Student: The target is a DUF5082 domain-containing protein from Streptococcus: MTRKEQERIEQEHYQAQMQFENFESELNAARGAINQHADYLSDLIAHAAKDAPEQNLASAYAQLAEVVEAFEEIITEKQNTLEELRYEEAKVYRKALEKTGNKSNKPFRLVCVYKWL

The starting antibody Fv is: VH: EVQLQESGPSLVKPSQTLSLTCSVTGDSGYILVVSWIRKFPGNKLEYMGYITRRGTTYYHPSLKSRISITRDTSKNQHYLQLSSVTTEDTATYYCANRSGSYWGEGTLVTVSA VL: DIVLTQSPATLSVTPGDSVSLSCRASQSVDNFLHWYQQKSHESPRLLIKYASQLASGIPSRFSGSGSGTDFTLSINSVETEDFGMYFCQQRQKLPYTFGGGTKLEIK

Computed backbone of the complex, before any changes:
């Protein structure tokens, strides 16, 4: 009984950690792709400016910067939320292990972590 | 044309705060992200973090409790602060743009009693 | 953290030789792998970006290949100015990480 409860707690913790890793991987991949496209477009603009140095390309740079920074802010906000979820999961997990012999009902906090997005 | 230059004290005592400035010159708006990287004795490089033009930051998890990266857009300067330093923070510190196409010259900071 | 393992640690060659330097990642970094050269008392210099793209101003004797976990920097006919340290860097996942370096030295 206590051993089965401990095994369930460990399984749920493992699943939550795998979901956190998957979400973080997706966020980092999105950042990489955005940065790669931004580098490509920056090179194109710089090349065009070199061929026509009197052309004002400030608007093109400003638009690129706006898009890149908007995405960076979104990704950073989601990564901060993910860090908060990791912290809460570690806390819930530690408390669950302390109560392995306790018959009290536990909230389904670990289930909420699985479905945070 | 675009140039980055680090500046600050070369010697810092343990437990103090290391403070460095990255000055960017010759930039017509091309530098979107400034990163800080350090190179330890023995050729180990560590990516410390970055700041965007709007002030969004990222910090290496091992440094998060004691690092601060800030900027002053009117001066085109970026700042690194690392608190509670130890001799293990002795390194050459660089600022660079995101793509790594522009790097400062680097500044050696020694942490010694 | 993604660990990048560079080999060999040191590579001794004669000018004119062609060489290959290896960088292996502990997990896939897709094509987000970059190569730098650093000579004594200098800043890192970007050589190759996104695994295979030659950076601006870099001689065509440098090339990069690979994707995923196995990457190679090749130098066709090493010149005397090529001696120094070479580092790979991944920018797939934060924290971005560097390899331990390969020292290219004269034989």
């Amino acid at each position: 009984m206590t051993r089965k409860e401990q095994e369930r707690i460990e399984q749920e913790h493992y699943q939550a950690q795998m979901q956190f890793e998957n979400f973080e991987s997706e966020l980092n991949a999105a950042r990489g792709a955005i940065n790669q496209h931004a580098d490509y477009l920056s090179d194109l603009i710089a090349h065009a400016a070199k061929d026509a140095p009197e052309q004002n390309l400030a608007s093109a740079y400003a638009q690129l910067a706006e898009v890149v920074e908007a995405f960076e802010e979104i990704i950073t906000e989601k990564q901060n939320t993910l860090e908060e979820l990791r912290y809460e999961e570690a806390k819930v997990y530690r408390k669950a292990l302390e109560k392995t012999g306790n018959k009290s009902n536990k909230p389904f906090r670990l289930v909420c972590v699985y479905k945070w997005l | 044309e675009v140039q980055l230059q680090e500046s600050g004290p070369s010697l810092v005592k343990p437990s103090q705060t290391l403070s460095l400035t990255c000055s960017v010159t010759g930039d017509s708006g091309y530098i979107l992200v400034v990163s800080w990287i350090r190179k330890f004795p023995g050729n180990k490089l560590e990516y410390m973090g970055y700041i965007t033009r709007r002030g969004t930051t990222y910090y290496h998890p091992s440094l998060k409790s004691r690092i601060s990266i800030t900027r002053d857009t009117s001066k085109n300067q970026h700042y690194l602060q690392l608190s509670s330093v130890t001799t293990e923070d002795t390194a050459t510190y660089y600022c660079a743009n995101r793509s790594g196409s522009y790097w400062g010259e680097g500044t050696l900071v020694t942490v010694s009693a | 953290d993604i660990v990048l393992t560079q080999s060999p640690a040191t590579l001794s060659v004669t000018p004119g030789d062609s060489v290959s330097l290896s960088c292996r990642a502990s997990q896939s970094v897709d094509n987000f792998l970059h190569w730098y050269q650093q000579k004594s008392h200098e800043s890192p210099r970007l050589l190759i970006k996104y695994a295979s793209q030659l950076a601006s101003g870099i001689p065509s004797r440098f090339s990069g290949s690979g994707s995923g976990t196995d990457f190679t920097l090749s130098i066709n006919s090493v010149e005397t100015e090529d001696f120094g340290m070479y580092f790979c860097q991944q920018r797939q996942k934060l924290p971005y990480t560097f390899g331990g370096g390969t020292k290219l030295e004269i034989k």

Where does it sit?

Tutor: On a helical surface rich in acidic residues. VH Y30 and VH L32 rest against target Y61 and A65, while CDR-H2 covers the stretch from E66 to T76. CDR-H3 and VL meet the stretch from N28 to D43. All structures and binding effects here are model predictions, not experimental findings. Numbering is sequential along each chain, and residues without VH or VL are the target's.

Student: Is it correct that VH T52I+R54L outperforms the starting design?

Tutor: Incorrect; it is predicted to underperform badly. In CDR-H2, VH T52 lies against E69, and VH R54 forms salt bridges with E66 and E73. The variant has no reliable pose. Two hydrophobic side chains may suit this acidic patch poorly, but their effects can't be separated.

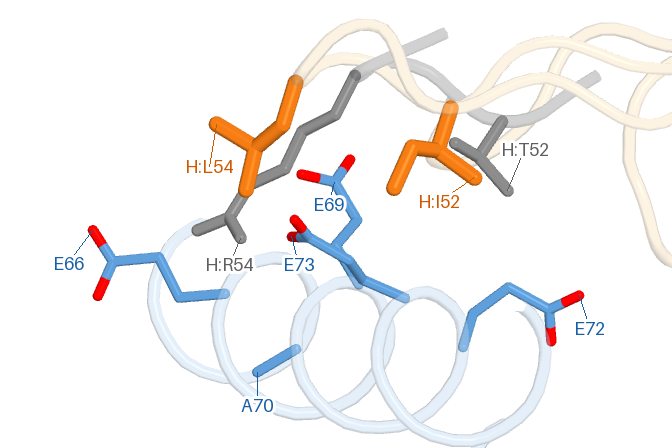
VH T52I+R54L near target E66, E69 and E73, with old side chains gray, new ones orange and target residues blue. Throughout, dashed lines are the polar contacts of just the one model drawn; only those that persist from model to model count as bonds in the text.

Student: Would VL F32L+R91G+L94Y bind more weakly or more strongly?

Tutor: Much more weakly, the model predicts, and it cannot place the variant confidently. VL F32 in CDR-L1 covers G32, whose lack of a side chain leaves room for a flat ring. Leucine may fit less well there. In CDR-L3, VL R91 has no steady contact and VL L94 only grazes R31.

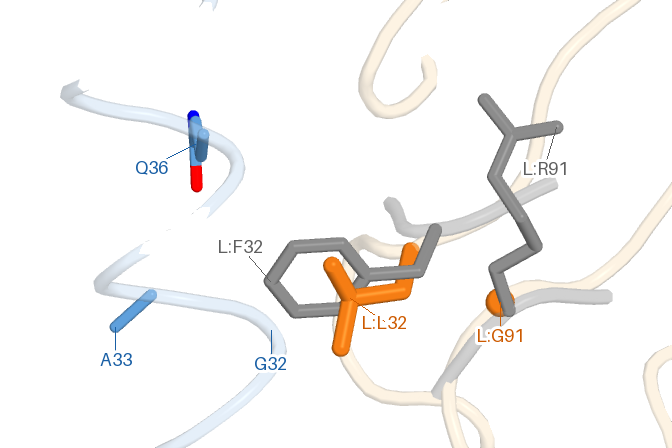
VL F32L+R91G near target G32, A33 and Q36.

Student: Describe the binding consequence of VH T52N+S99T with VL L94G.

Tutor: Decline, and a steep one by prediction. VH T52 leans on E69, whereas VH S99 in CDR-H3 and VL L94 just brush D39 and R31. The variant's pose is uncertain, so I can't assign blame.

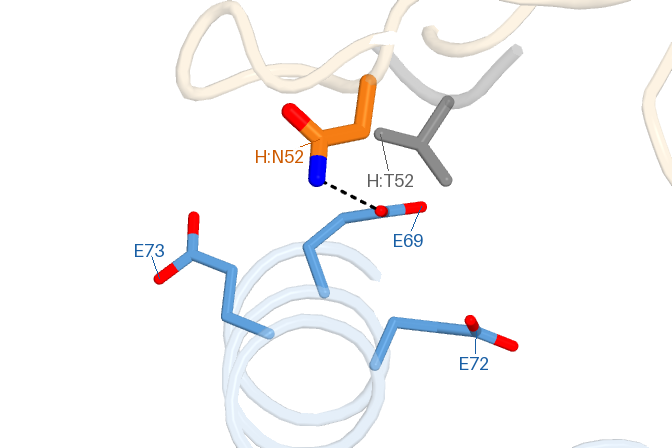
VH T52N near target E69, E72 and E73.

Student: I only have budget for variants that improve binding. Does VL Y96H qualify?

Tutor: It doesn't; predicted binding drops sharply, with no dependable pose. VL Y96 in CDR-L3 hardly reaches R31 and N35, so its contacts don't explain the loss. It may instead support the loops or the pairing of VH with VL.

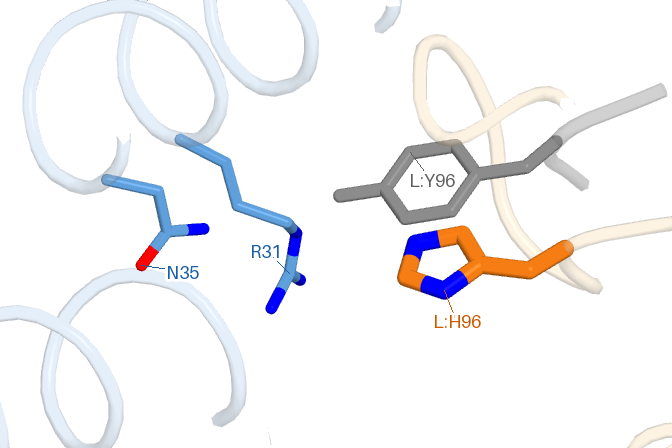
VL Y96H near target R31 and N35.

Student: Am I right that VH Y30F with VL F32H+L94F beats the starting design?

Tutor: No; it is predicted to underperform. VH Y30 in CDR-H1 loses a hydroxyl beside Y61, the ring over G32 becomes smaller and more polar, and the side chain near R31 grows. With the pose unresolved, the cause stays open.

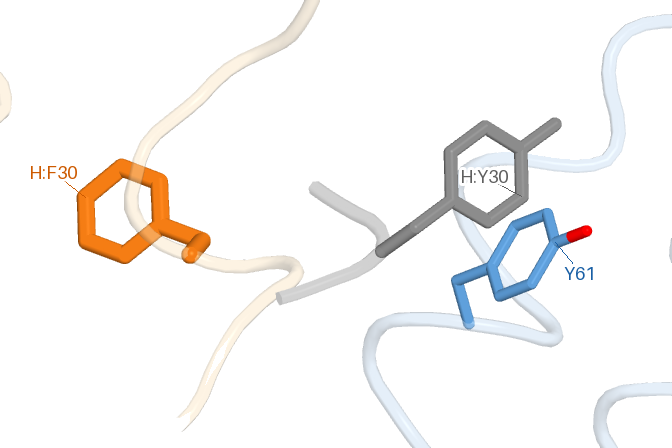
VH Y30F near target Y61, with the variant laid onto the earlier design's pose.

Student: Would VH T52V+S99L with VL Y96W be weaker or stronger?

Tutor: Weaker, most likely, in the model. The pose shifts, taking VH position 52 from E69 to E72 and E73, where valine can offer no side-chain hydrogen bond. VH Y50 trades its hydrogen bond to E72 for one to T76. VH L99 loses the faint D39 contact, and VL W96 only skims R31.

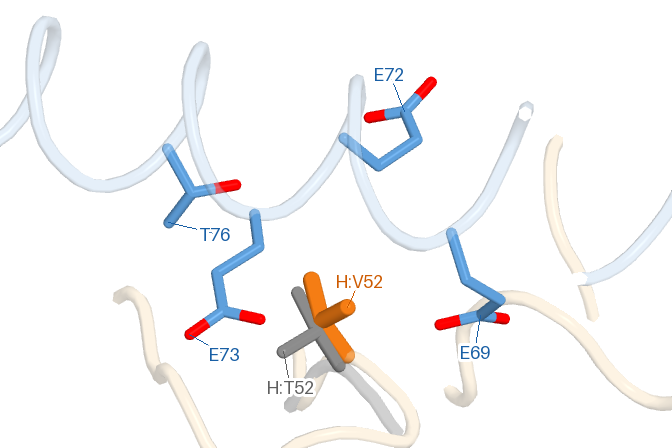
VH T52V near target E69, E72 and E73, with the old binder laid onto the new pose.

Student: What does VH R53K with VL Y50S do to binding?

Tutor: Decline; the predicted loss is large, and no convincing pose emerges. VH R53 in CDR-H2 only grazes A65 and E69, but VL Y50 in CDR-L2 rests on Q36 and D39 and hydrogen-bonds to D39. Serine probably can't span that gap, though either substitution could matter.

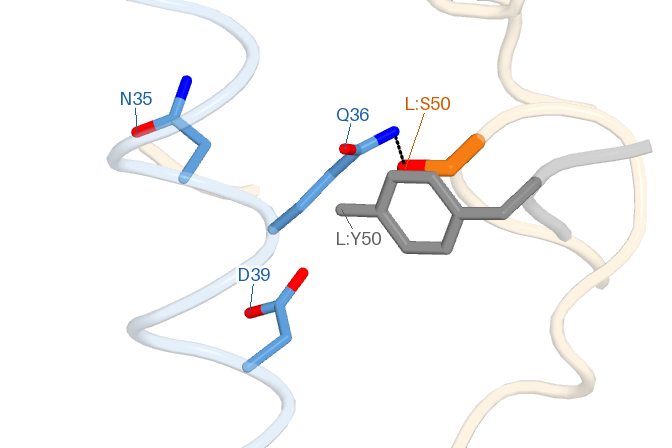
VL Y50S near target N35, Q36 and D39.

Student: Does VH G29R+R54G earn a place in my budget?

Tutor: It does; predicted binding goes up, and this becomes the working design. VH R29 in CDR-H1 merely brushes A58 and A65, where glycine had no steady contact. VH G54 gives up the salt bridges to E66 and E73, but its backbone hydrogen-bonds to E73 as well as E69. The pose shifts, bringing VH V33 against E72 and moving the VH Y50 hydrogen bond from E72 to T76. Glycine may let the loop settle closer, although this pair doesn't isolate it.

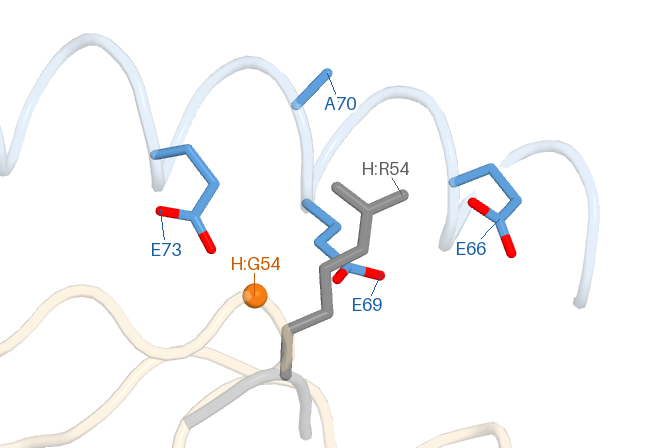
VH R54G near target E66, E69 and E73.

Student: Is it correct that VH G54K outperforms the working design?

Tutor: Incorrect; it is predicted to underperform. Lysine lies against E73 without a salt bridge, and both backbone hydrogen bonds go. VH L32, VH V33 and VH R98 also lose contact with V68, E72 and N35, respectively. Backbone fit seems to matter more here than positive charge.

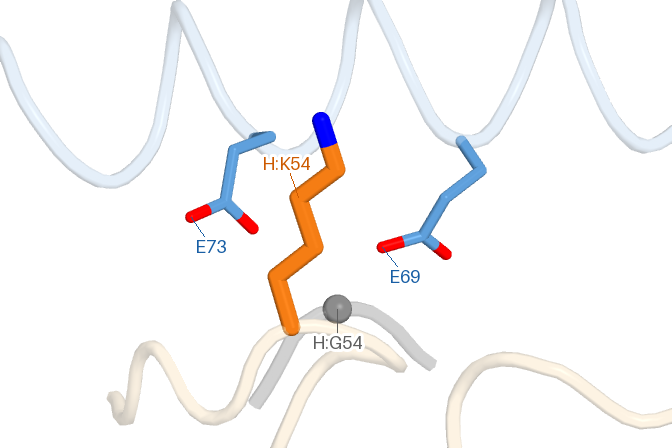
VH G54K near target E69 and E73.

Student: Would VH S99K bind more weakly or more strongly?

Tutor: Stronger, by prediction, so it joins the working design. Serine scarcely reaches D39, while the long, positive lysine forms a salt bridge with it. Framework residue VL K49 also pairs with D39, as VH R98 loses its salt bridge and VL Y50 its hydrogen bond there. The exchange appears favorable overall, and this substitution alone produces it.

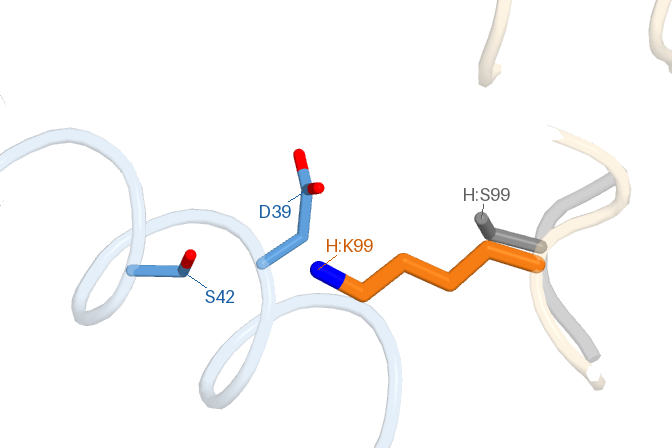
VH S99K near target D39 and S42.

Student: Give me a verdict on VH R53K with VL L94Y.

Tutor: Decline, predicted to be severe. In the working design, VH R53 forms a salt bridge with E66 and rests on E69; lysine keeps only a faint E69 contact. VL L94 lies against R31 and Q79, whereas tyrosine meets R31 and G32 and hydrogen-bonds to N35. The pose shifts, breaking the hydrogen bonds from VH Y50 to T76 and VH T52 to E73. The new contacts apparently don't compensate.

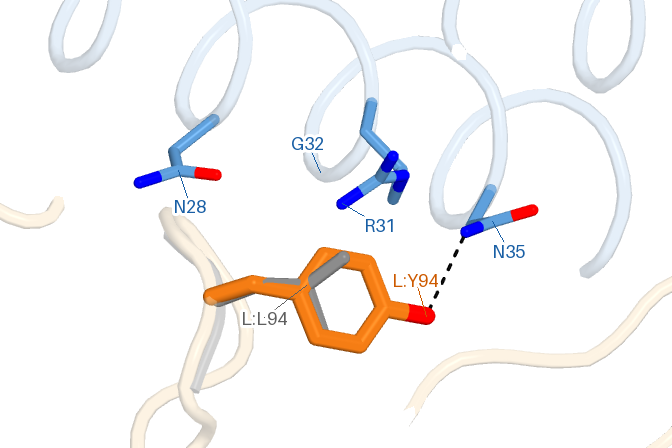
VL L94Y near target R31, G32 and N35, with the old binder laid onto the new pose.

Student: On my budget, does VH Y30F+T57I with VL F32L qualify?

Tutor: It doesn't; predicted binding goes down. VH F30 keeps Y61 and adds A46, but VH position 57 in CDR-H2 loses its backbone hydrogen bond to N80. VL L32 only skims G32, which phenylalanine covers, and Q36. The pose shifts, and VH Y50 and VH T52 again let go of T76 and E73.

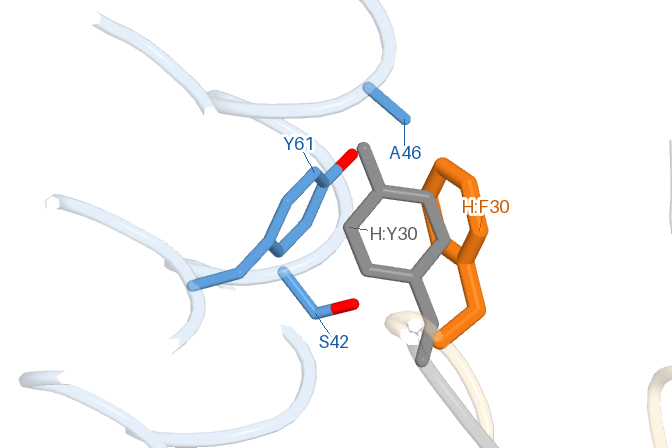
VH Y30F near target A46 and Y61, with the old binder laid onto the new pose.

Student: Is it fair to say VH T52S with VL K93P outperforms the working design?

Tutor: No; it is predicted to fall far short. VH T52 hydrogen-bonds to E73 and nestles against E73 and T76, while serine, lacking the methyl, bonds to E69 instead. In CDR-L3, proline gives up the VL K93 salt bridge to E24 and just grazes N28. The VH T57 bond to N80 goes too. Either substitution could be costly.

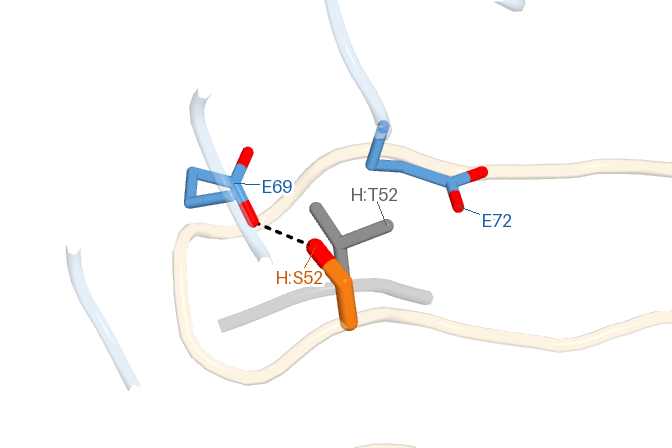
VH T52S near target E69 and E72, with the old binder laid onto the new pose.

Student: Would VH R29G+T57N with VL F32Y be weaker or stronger?

Tutor: Stronger, the model expects, and all three enter the working design. Restoring VH G29 gives up only faint contacts with A58 and A65. VH N57 keeps the backbone hydrogen bond to N80, and VL Y32 still covers G32. VL Y50 gains a hydrogen bond to the Q36 backbone, which may help, but no single substitution can take the credit.

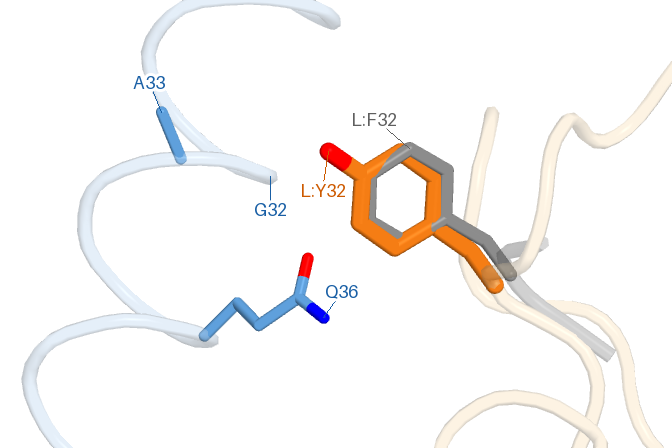
VL F32Y near target G32, A33 and Q36.

Student: And VH V33D+G54S?

Tutor: Decline, as predicted by the model. VH V33 in CDR-H1 now rests on E69, and aspartate puts a negative charge beside that glutamate, probably repelling it. VH S54 hydrogen-bonds to E73, as the glycine backbone does. VH L32 loses A65 and E69, and VH T56 loses E77, although VH Y30 gains A65.

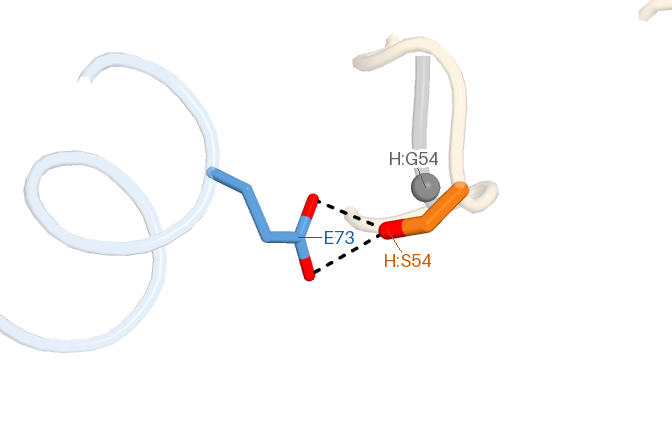
VH G54S near target E73.

Student: Which design comes out best overall?

Tutor: The one carrying VH R54G+T57N+S99K and VL F32Y. It is predicted to bind far better than the start, with a confidently modelled interface: VH: EVQLQESGPSLVKPSQTLSLTCSVTGDSGYILVVSWIRKFPGNKLEYMGYITRGGTNYYHPSLKSRISITRDTSKNQHYLQLSSVTTEDTATYYCANRKGSYWGEGTLVTVSA VL: DIVLTQSPATLSVTPGDSVSLSCRASQSVDNYLHWYQQKSHESPRLLIKYASQLASGIPSRFSGSGSGTDFTLSINSVETEDFGMYFCQQRQKLPYTFGGGTKLEIK

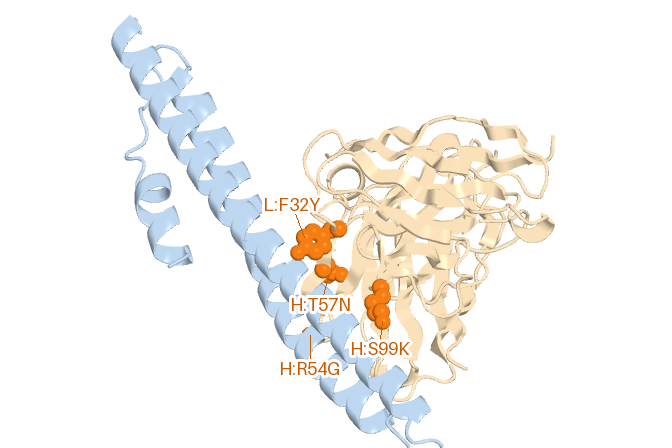
The whole final complex, with the target pale blue, the binder pale orange and side chains that differ from the start as orange spheres.

Student: So what does this target want from a binder?

Tutor: The predictions favor positive side chains placed where they can pair with acids: VH K99 with D39, VL K49 with D39 and D43, VH R53 with E66, and VL K93 with E24. Around E73, they favor glycine at VH 54 and hydrogen bonds from VH T52 and VH T56. VH Y50 holds T76, the VH N57 backbone holds N80, and VH R98 meets N35 and E72.

Aromatic rings suit VH 30 against Y61, VL 32 over G32, and VL 50 against Q36 and D39. Aliphatic side chains suit VH 32 and VH 33 near A65 and E69, and VL 94 against R31.

The predictions argue against lysine at VH 54 and histidine at VL 96, each unfavorable alone. With less certainty, since they come in combinations, they also disfavor an acid beside E69, replacing VH T52, VH R53 or VL L94, and shrinking the rings at VL 32 and VL 50.